Binding a Helix and Strand Surface of the Regulator YhcF

The site on YhcF, a GntR-family transcriptional regulator from Micrococcales, posed a problem of mixed chemistry. Glycine, alanine and valine offered small nonpolar surfaces, flanked by long basic side chains and exposed backbone. A binder had to cover the former while satisfying the charges and hydrogen-bonding groups around them.

The target sequence was: MILSVTPEGGSPARQIHDQISGLITTGRLGRGERLPSVRQLAADLAVAPGTVAKAYRSLEADGLLVTRVGSGTRVSDEAAPVSSAVAQAARHLATAARDEGLSLEDALRVLRSTW

The starting design, a 94-residue minibinder, was: SIEEIEKDGIVATVRQISDNTLEVEVTYEIDEDLEEAFWILFFEILSKYERDEDEIELEATINGGKTVKIENISELFDAFKNADGTIKLKITKK

In silico complex, binder last:
């Protein structure tokens, strides 16, 4: 699992949350797959353990992760990735938007107008 | 040794009673919904004492009453939420 946290990307906890959610939603992390401990991921990303804990809690509240004492944190068996067609379409939109210099907010605004 | 750790009005006193065992006493000073703060505090304590959540057993005693084994973190919050004042946690490395 490869994550990156940058000062420019906003709250580190939000960045971790969004990236793990994306990996689960696109099928890159499968149901039942084990995640690093809070301490281990915090060390890997050079962030405070509370930052990772907050992200994992948010993902658990979303129904994407489950943490069991003695077993650790895993992708929930109830997680449902989007279809490959939807994941592919999302990648195409993101690429096109970045090529034109659109911000994420601009790309989301465009998507909302077609919804 | 004894350490005091605080997060958002939750105060934990942590005592390492052996190489494998931490004893944590949690008290409330604020009457808010503190689930996230408790979650964060728990994992900050684990990290400070070089514990990972997959290598421990966790027991909770509420106000000196019945001791229960905690198997998932939501059970820990439920024990904390239902307590009137004090929760004692025993965190044992497997």
């Amino acid at each position: 699992m490869i994550l990156s946290v940058t000062p420019e990307g906003g709250s580190p906890a939000r960045q971790i949350h969004d990236q793990i959610s994306g990996l689960i939603t696109t099928g890159r992390l499968g149901r039942g797959e084990r995640l690093p401990s809070v301490r281990q991921l915090a060390a890997d990303l050079a962030v405070a353990p509370g930052t990772v804990a907050k992200a994992y809690r948010s993902l658990e509240a979303d129904g994407l992760l489950v943490t069991r004492v003695g077993s650790g944190t895993r992708v929930s068996d109830e997680a449902a990735p989007v279809s490959s067609a939807v994941a592919q379409a999302a990648r195409h939109l993101a690429t096109a938007a970045r090529d034109e210099g659109l911000s994420l907010e601009d790309a989301l605004r465009v998507l909302r107008s077609t919804w | 040794s004894i350490e005091e750790i605080e997060k958002d009005g939750i105060v934990a006193t942590v005592r390492q009673i052996s190489d494998n065992t931490l004893e944590v006493e949690v008290t409330y000073e604020i009457d808010e919904d503190l689930e996230e703060a408790f979650w964060i505090l728990f994992f900050e304590i684990l990290s400070k004492y070089e514990r990972d959540e997959d290598e421990i057993e966790l027991e909770a005693t509420i106000n000196g009453g019945k001791t229960v084994k905690i198997e998932n973190i939501s059970e820990l919050f439920d024990a904390f939420k239902n307590a009137d004042g004090t929760i004692k946690l025993k965190i044992t490395k497997k």

All structures and binding effects described here were predicted by computation, and none was observed experimentally.

The binder's first helix lay against the target's helical residues, from V38 to E60. Its following loop reached target R34 to R39, while its fourth strand and neighbouring residues met target V69 and G70. Each candidate was made from the current lead, initially the starting design, and compared with it. Substitutions always refer to the binder.

The first candidate was W39Y/R51L/D54E. Helical W39 had contacted target A53, Y56, R57, E60 and T67, donating a hydrogen bond to the A53 backbone. In the loop, R51 had grazed target R39, and D54 had touched target S71 and paired with R34. The variant was predicted to gain affinity and became the current lead. Y39 kept A53 and R57 and hydrogen-bonded to E60, L51 remained peripheral, and E54 retained only S71. The tyrosine hydroxyl may have helped, as may removing a positive charge near target R39, but neither was tested alone.

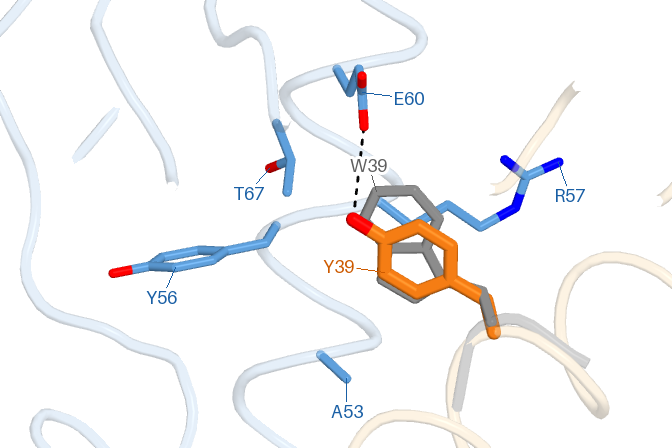
W39Y among target A53, Y56, R57, E60 and T67, with the old side chain gray, the new one orange and the target blue. The close-ups each come from a single predicted structure, whose polar contacts are dashed; the description keeps to bonds found in a majority of the models.

S47A altered a helical serine resting against target R39 and P49. The modelled interaction was essentially undisturbed, and the lead stood. Alanine kept both contacts, suggesting that the hydroxyl was dispensable.

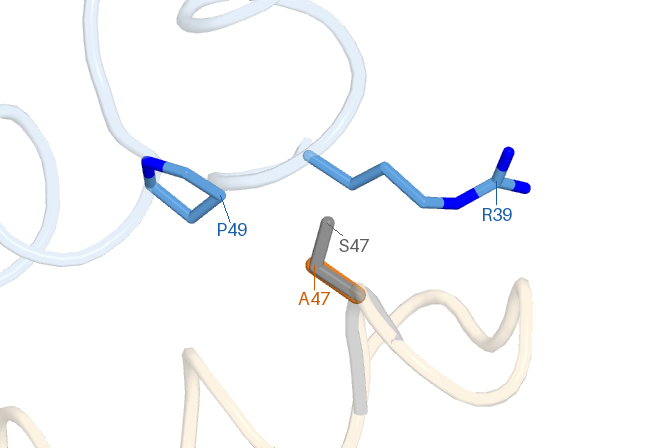
S47A beside target R39 and P49.

In Y39R/F43W/I70P, Y39 had contacted target A53, R57 and E60, helical F43 had covered target V38 and A53, and loop residue I70 had skimmed target V69. The predicted result was a large setback. The new arginine lay near the like charge of target R57 and lost A53 and E60. W43 and P70 kept their predecessors' contacts, but binder I40 and E44 left the target. Repulsion or extra bulk may have unseated the helix.

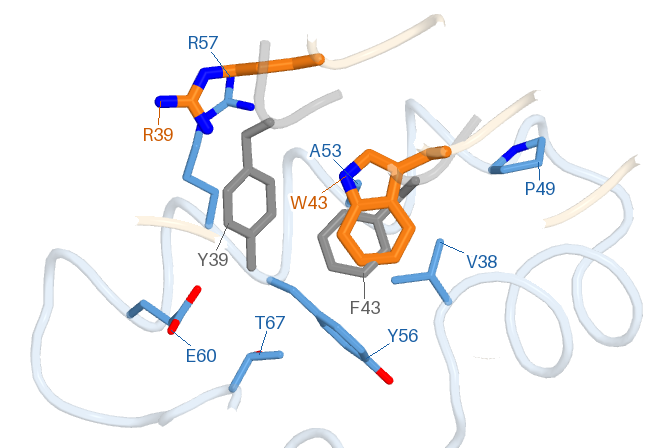
Y39R and F43W with target V38, P49, A53, Y56, R57, E60 and T67.

Y39E/I40Y/F43V replaced the same two aromatics along with I40, which had lain against target G50 and K54. This variant was expected to lose much affinity. E39 formed a salt bridge with target R57, but binder E35 lost its own. Y40 only brushed target G50, and V43 touched target V38, P49 and A53. Complementary charge apparently could not offset remodelling this nonpolar face.

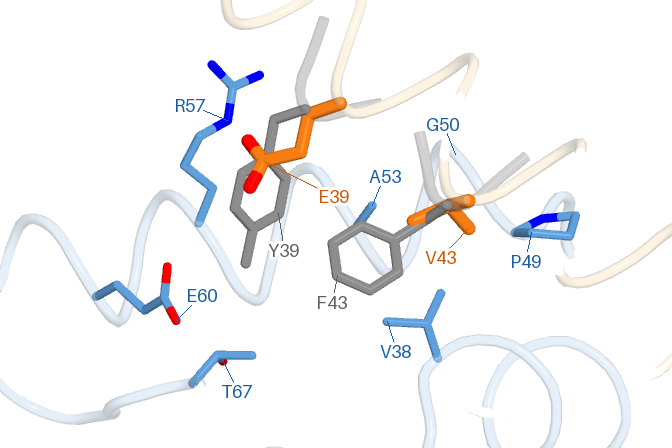
F43V and Y39E with target V38, P49, G50, A53, R57, E60 and T67.

Next came E50P/D52E/I56F. In the loop, E50 had grazed target R39, while D52 had hydrogen-bonded to target S37 and paired with R39. Strand residue I56 had contacted target V69 and shared a backbone hydrogen bond with G70. The computed interaction was severely undermined. P50 stayed marginal and F56 kept its contacts, but E52 traded the salt bridge for bonds to the backbone of target V38 and R39. Binder E53 lost its bonds to target V38 and G70, suggesting that the longer acid had displaced its neighbour.

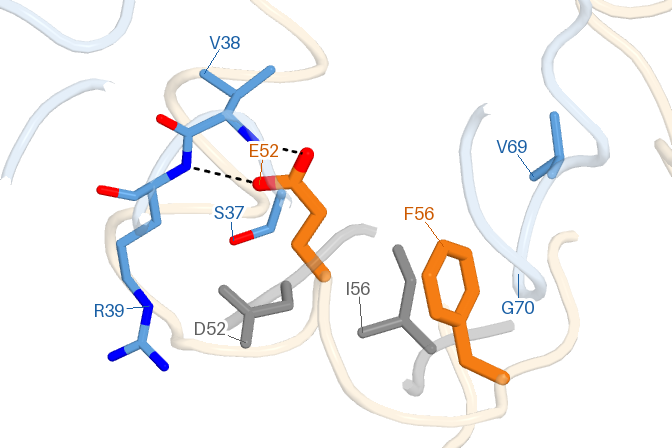
D52E and I56F with target S37, V38, R39, V69 and G70.

E50A/E54Y/I70V changed three loop residues: E50 and I70, at the fringes of target R39 and V69, and E54, against target S71. The prediction was a major setback. A50 and V70 remained marginal, Y54 left S71 and only skimmed target G70, and binder I56 lost its backbone bond to G70. The loop may have shifted, although no single substitution could be blamed.

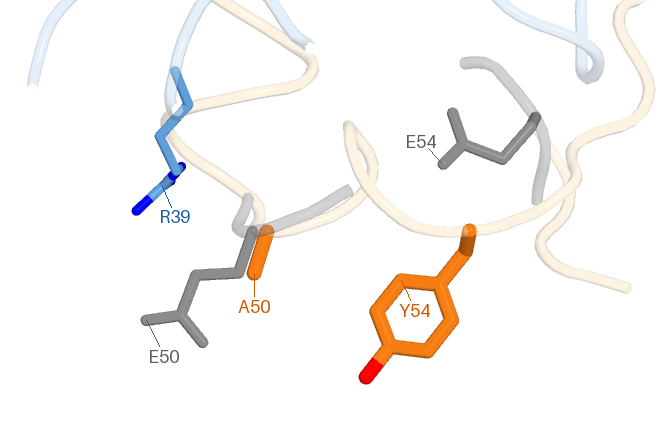
E54Y and E50A with target R39, the old binder superimposed on the new pose.

L58W enlarged a strand leucine that had contacted target V69. The variant was predicted to lose affinity sharply. It could not be placed reliably on the target, so its contacts were unknown; plausibly the indole was too large for the space beside V69.

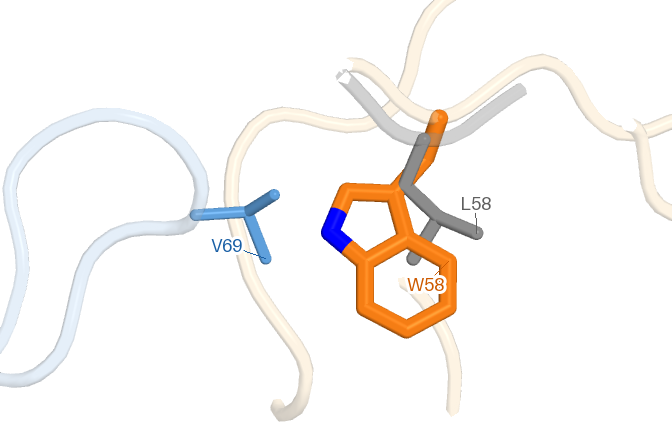
L58W near target V69, the variant superimposed on the earlier design's pose.

E54H revisited the loop glutamate touching target S71. The predicted interaction was little affected, and the substitution was not retained. Histidine kept that contact, implying that a negative charge was not essential here.

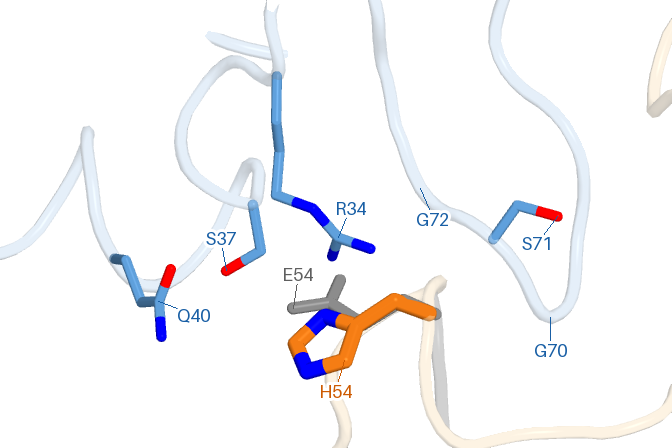
E54H with target R34, S37, Q40, G70, S71 and G72.

N72D charged a loop asparagine that had lain at the edge of target E60 and T67. The change was computed to be neutral and was not kept. D72 formed a salt bridge with target R68, but exposed ion pairs often barely repay the cost of shedding water.

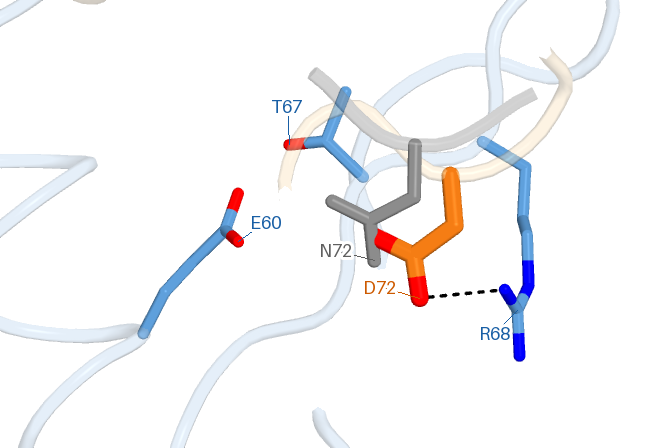
N72D with target E60, T67 and R68.

Y39F/S47K/I56F removed the hydroxyl bonded to target E60, replaced the serine beside target R39 and P49, and enlarged the isoleucine against target V69. Predicted affinity fell steeply. No dependable binding arrangement emerged. A lost hydrogen bond, a lysine near an arginine and crowding at the strand were all possible causes.

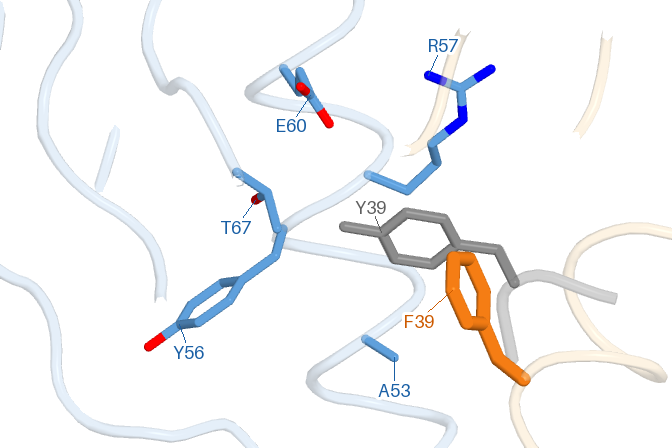
Y39F with target A53, Y56, R57, E60 and T67.

D52E/E53Q/E54D changed three consecutive loop acids. D52 had engaged target S37 and R39, E53 had touched target S37 and bonded to the backbone of V38 and G70, and E54 had met target S71. The modelled interaction was greatly undermined. E52 kept both partners and D54 paired with target R34, but Q53 abandoned S37 and V38 for target R68, G72 and T73. Binder I56 again lost its bond to G70. Because E52 held its contacts this time, the displacement of residue 53 was the clearer feature shared with E50P/D52E/I56F.

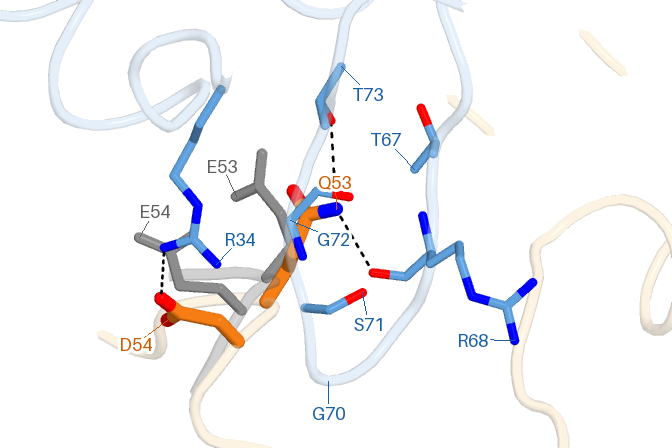
E53Q and E54D with target R34, T67, R68, G70, S71, G72 and T73.

N72E put a longer acid in place of the asparagine near target E60 and T67. The predicted effect was neutral, leaving the lead unchanged. E72 lay against target R68 and formed a salt bridge, which, as with aspartate, seemed to add little.

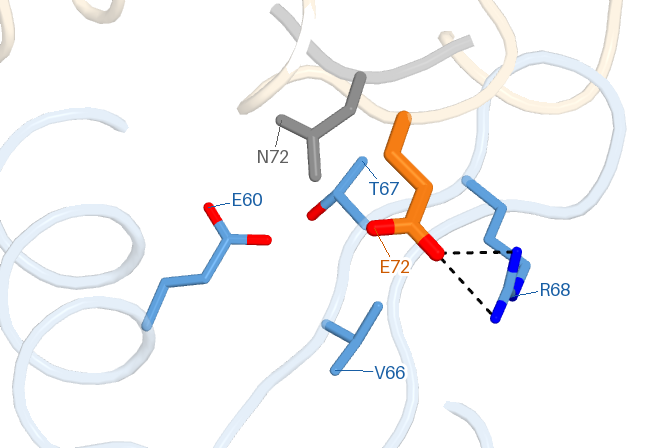
N72E with target E60, V66, T67 and R68.

In E36D/S47A/E55D, helical E36 had paired with target K54, S47 had touched target R39 and P49, and loop residue E55 had lacked a stable partner. The variant was expected to keep roughly the affinity of the current lead and did not replace it. D36 paired with target R57 instead, A47 kept its contacts, and D55 stayed free. One basic partner apparently served as well as another.

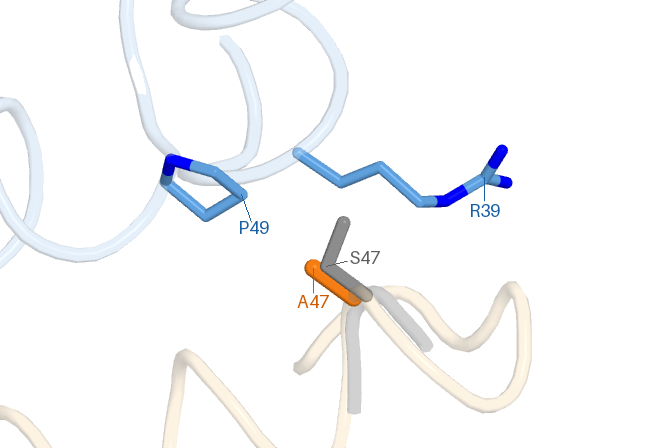
S47A with target R39 and P49.

E44Y replaced a helical glutamate lying against target G50. The computed interaction was weakened. Tyrosine made no lasting target contact, perhaps because its rigid ring could not settle over the glycine as the flexible glutamate had.

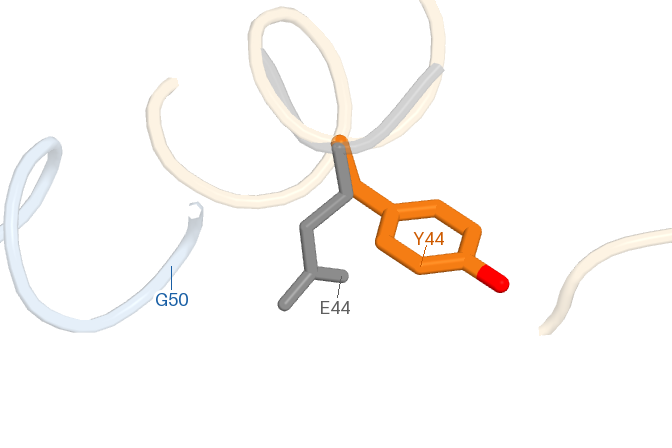
E44Y beside target G50.

S47E introduced an acid at the serine next to target R39 and P49. The prediction was a large setback. E47 touched both without forming a salt bridge, binder E44 lost target G50, and binder I73 gained target T67. Since alanine was tolerated, the longer, charged side chain probably fitted poorly and shifted the helix.

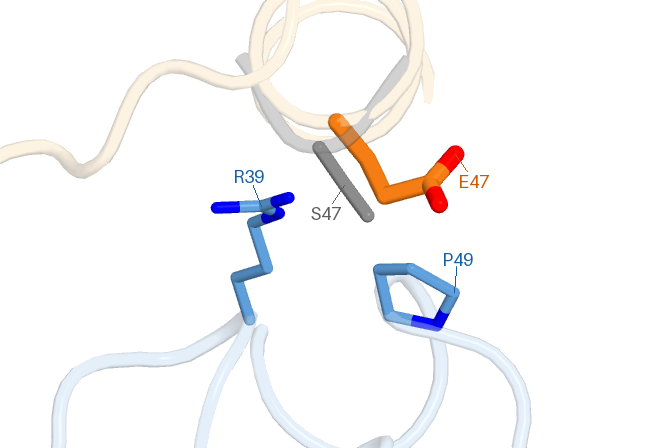
S47E beside target R39 and P49.

F77V shrank a phenylalanine in the second helix that had only grazed target R57. The variant was predicted to gain affinity and became the current lead. V77 remained marginal, but binder E36 gained contact with target R57, Y39 lay against target E60, and N72 hydrogen-bonded to target R68, while I73 left target V69. Direct contacts at position 77 did not explain the gain; the smaller residue may have let the binder settle differently.

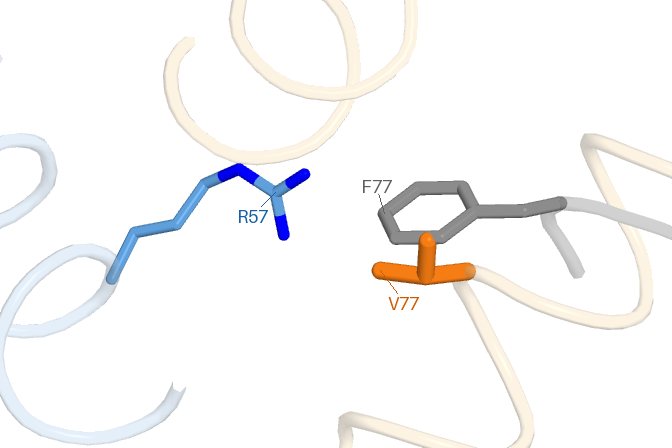
F77V near target R57.

The best design overall therefore carried W39Y/R51L/D54E/F77V. It was predicted to bind better than the starting design, with a confidently modelled interface in which E54 paired with target R34.

Its sequence was: SIEEIEKDGIVATVRQISDNTLEVEVTYEIDEDLEEAFYILFFEILSKYELDEEEIELEATINGGKTVKIENISELVDAFKNADGTIKLKITKK

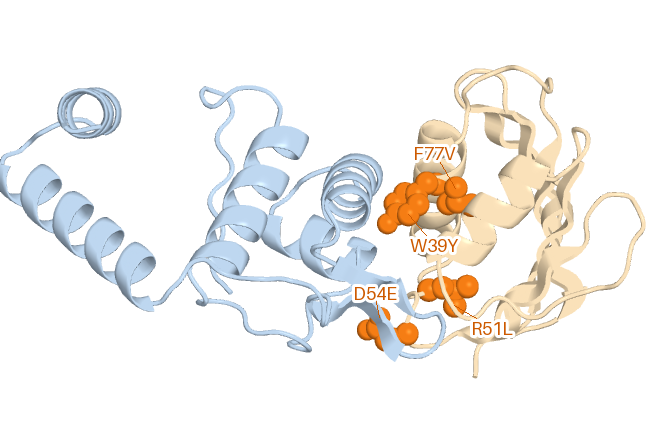
The final complex, with the target pale blue, the binder pale orange and side chains differing from the start as orange spheres.

The predictions favored a binder helix with a largely nonpolar face: tyrosine at 39 spanning target A53, R57 and E60, isoleucine at 40 over G50 and K54, and phenylalanine at 43 over V38 and A53. Around these, they favored acids at 35 and 36 near target K54 and R57, glutamate at 44, and serine or alanine at 47. In the loop, they favored D52 and E53 against target S37 to R39, with glutamate or histidine at 54. Aliphatic I56 and L58 covered target V69, supported by backbone hydrogen bonds to V69 and G70, and valine was preferred to phenylalanine at 77.

The clearest things to avoid were tryptophan at 58, glutamate at 47 and tyrosine at 44. Charge at 39, phenylalanine at 56 and changes to the acidic pair at 52 and 53 were also disfavored, though only in combinations. An added salt bridge to target R68 brought no predicted benefit, suggesting that close fit mattered more here than additional charge pairing.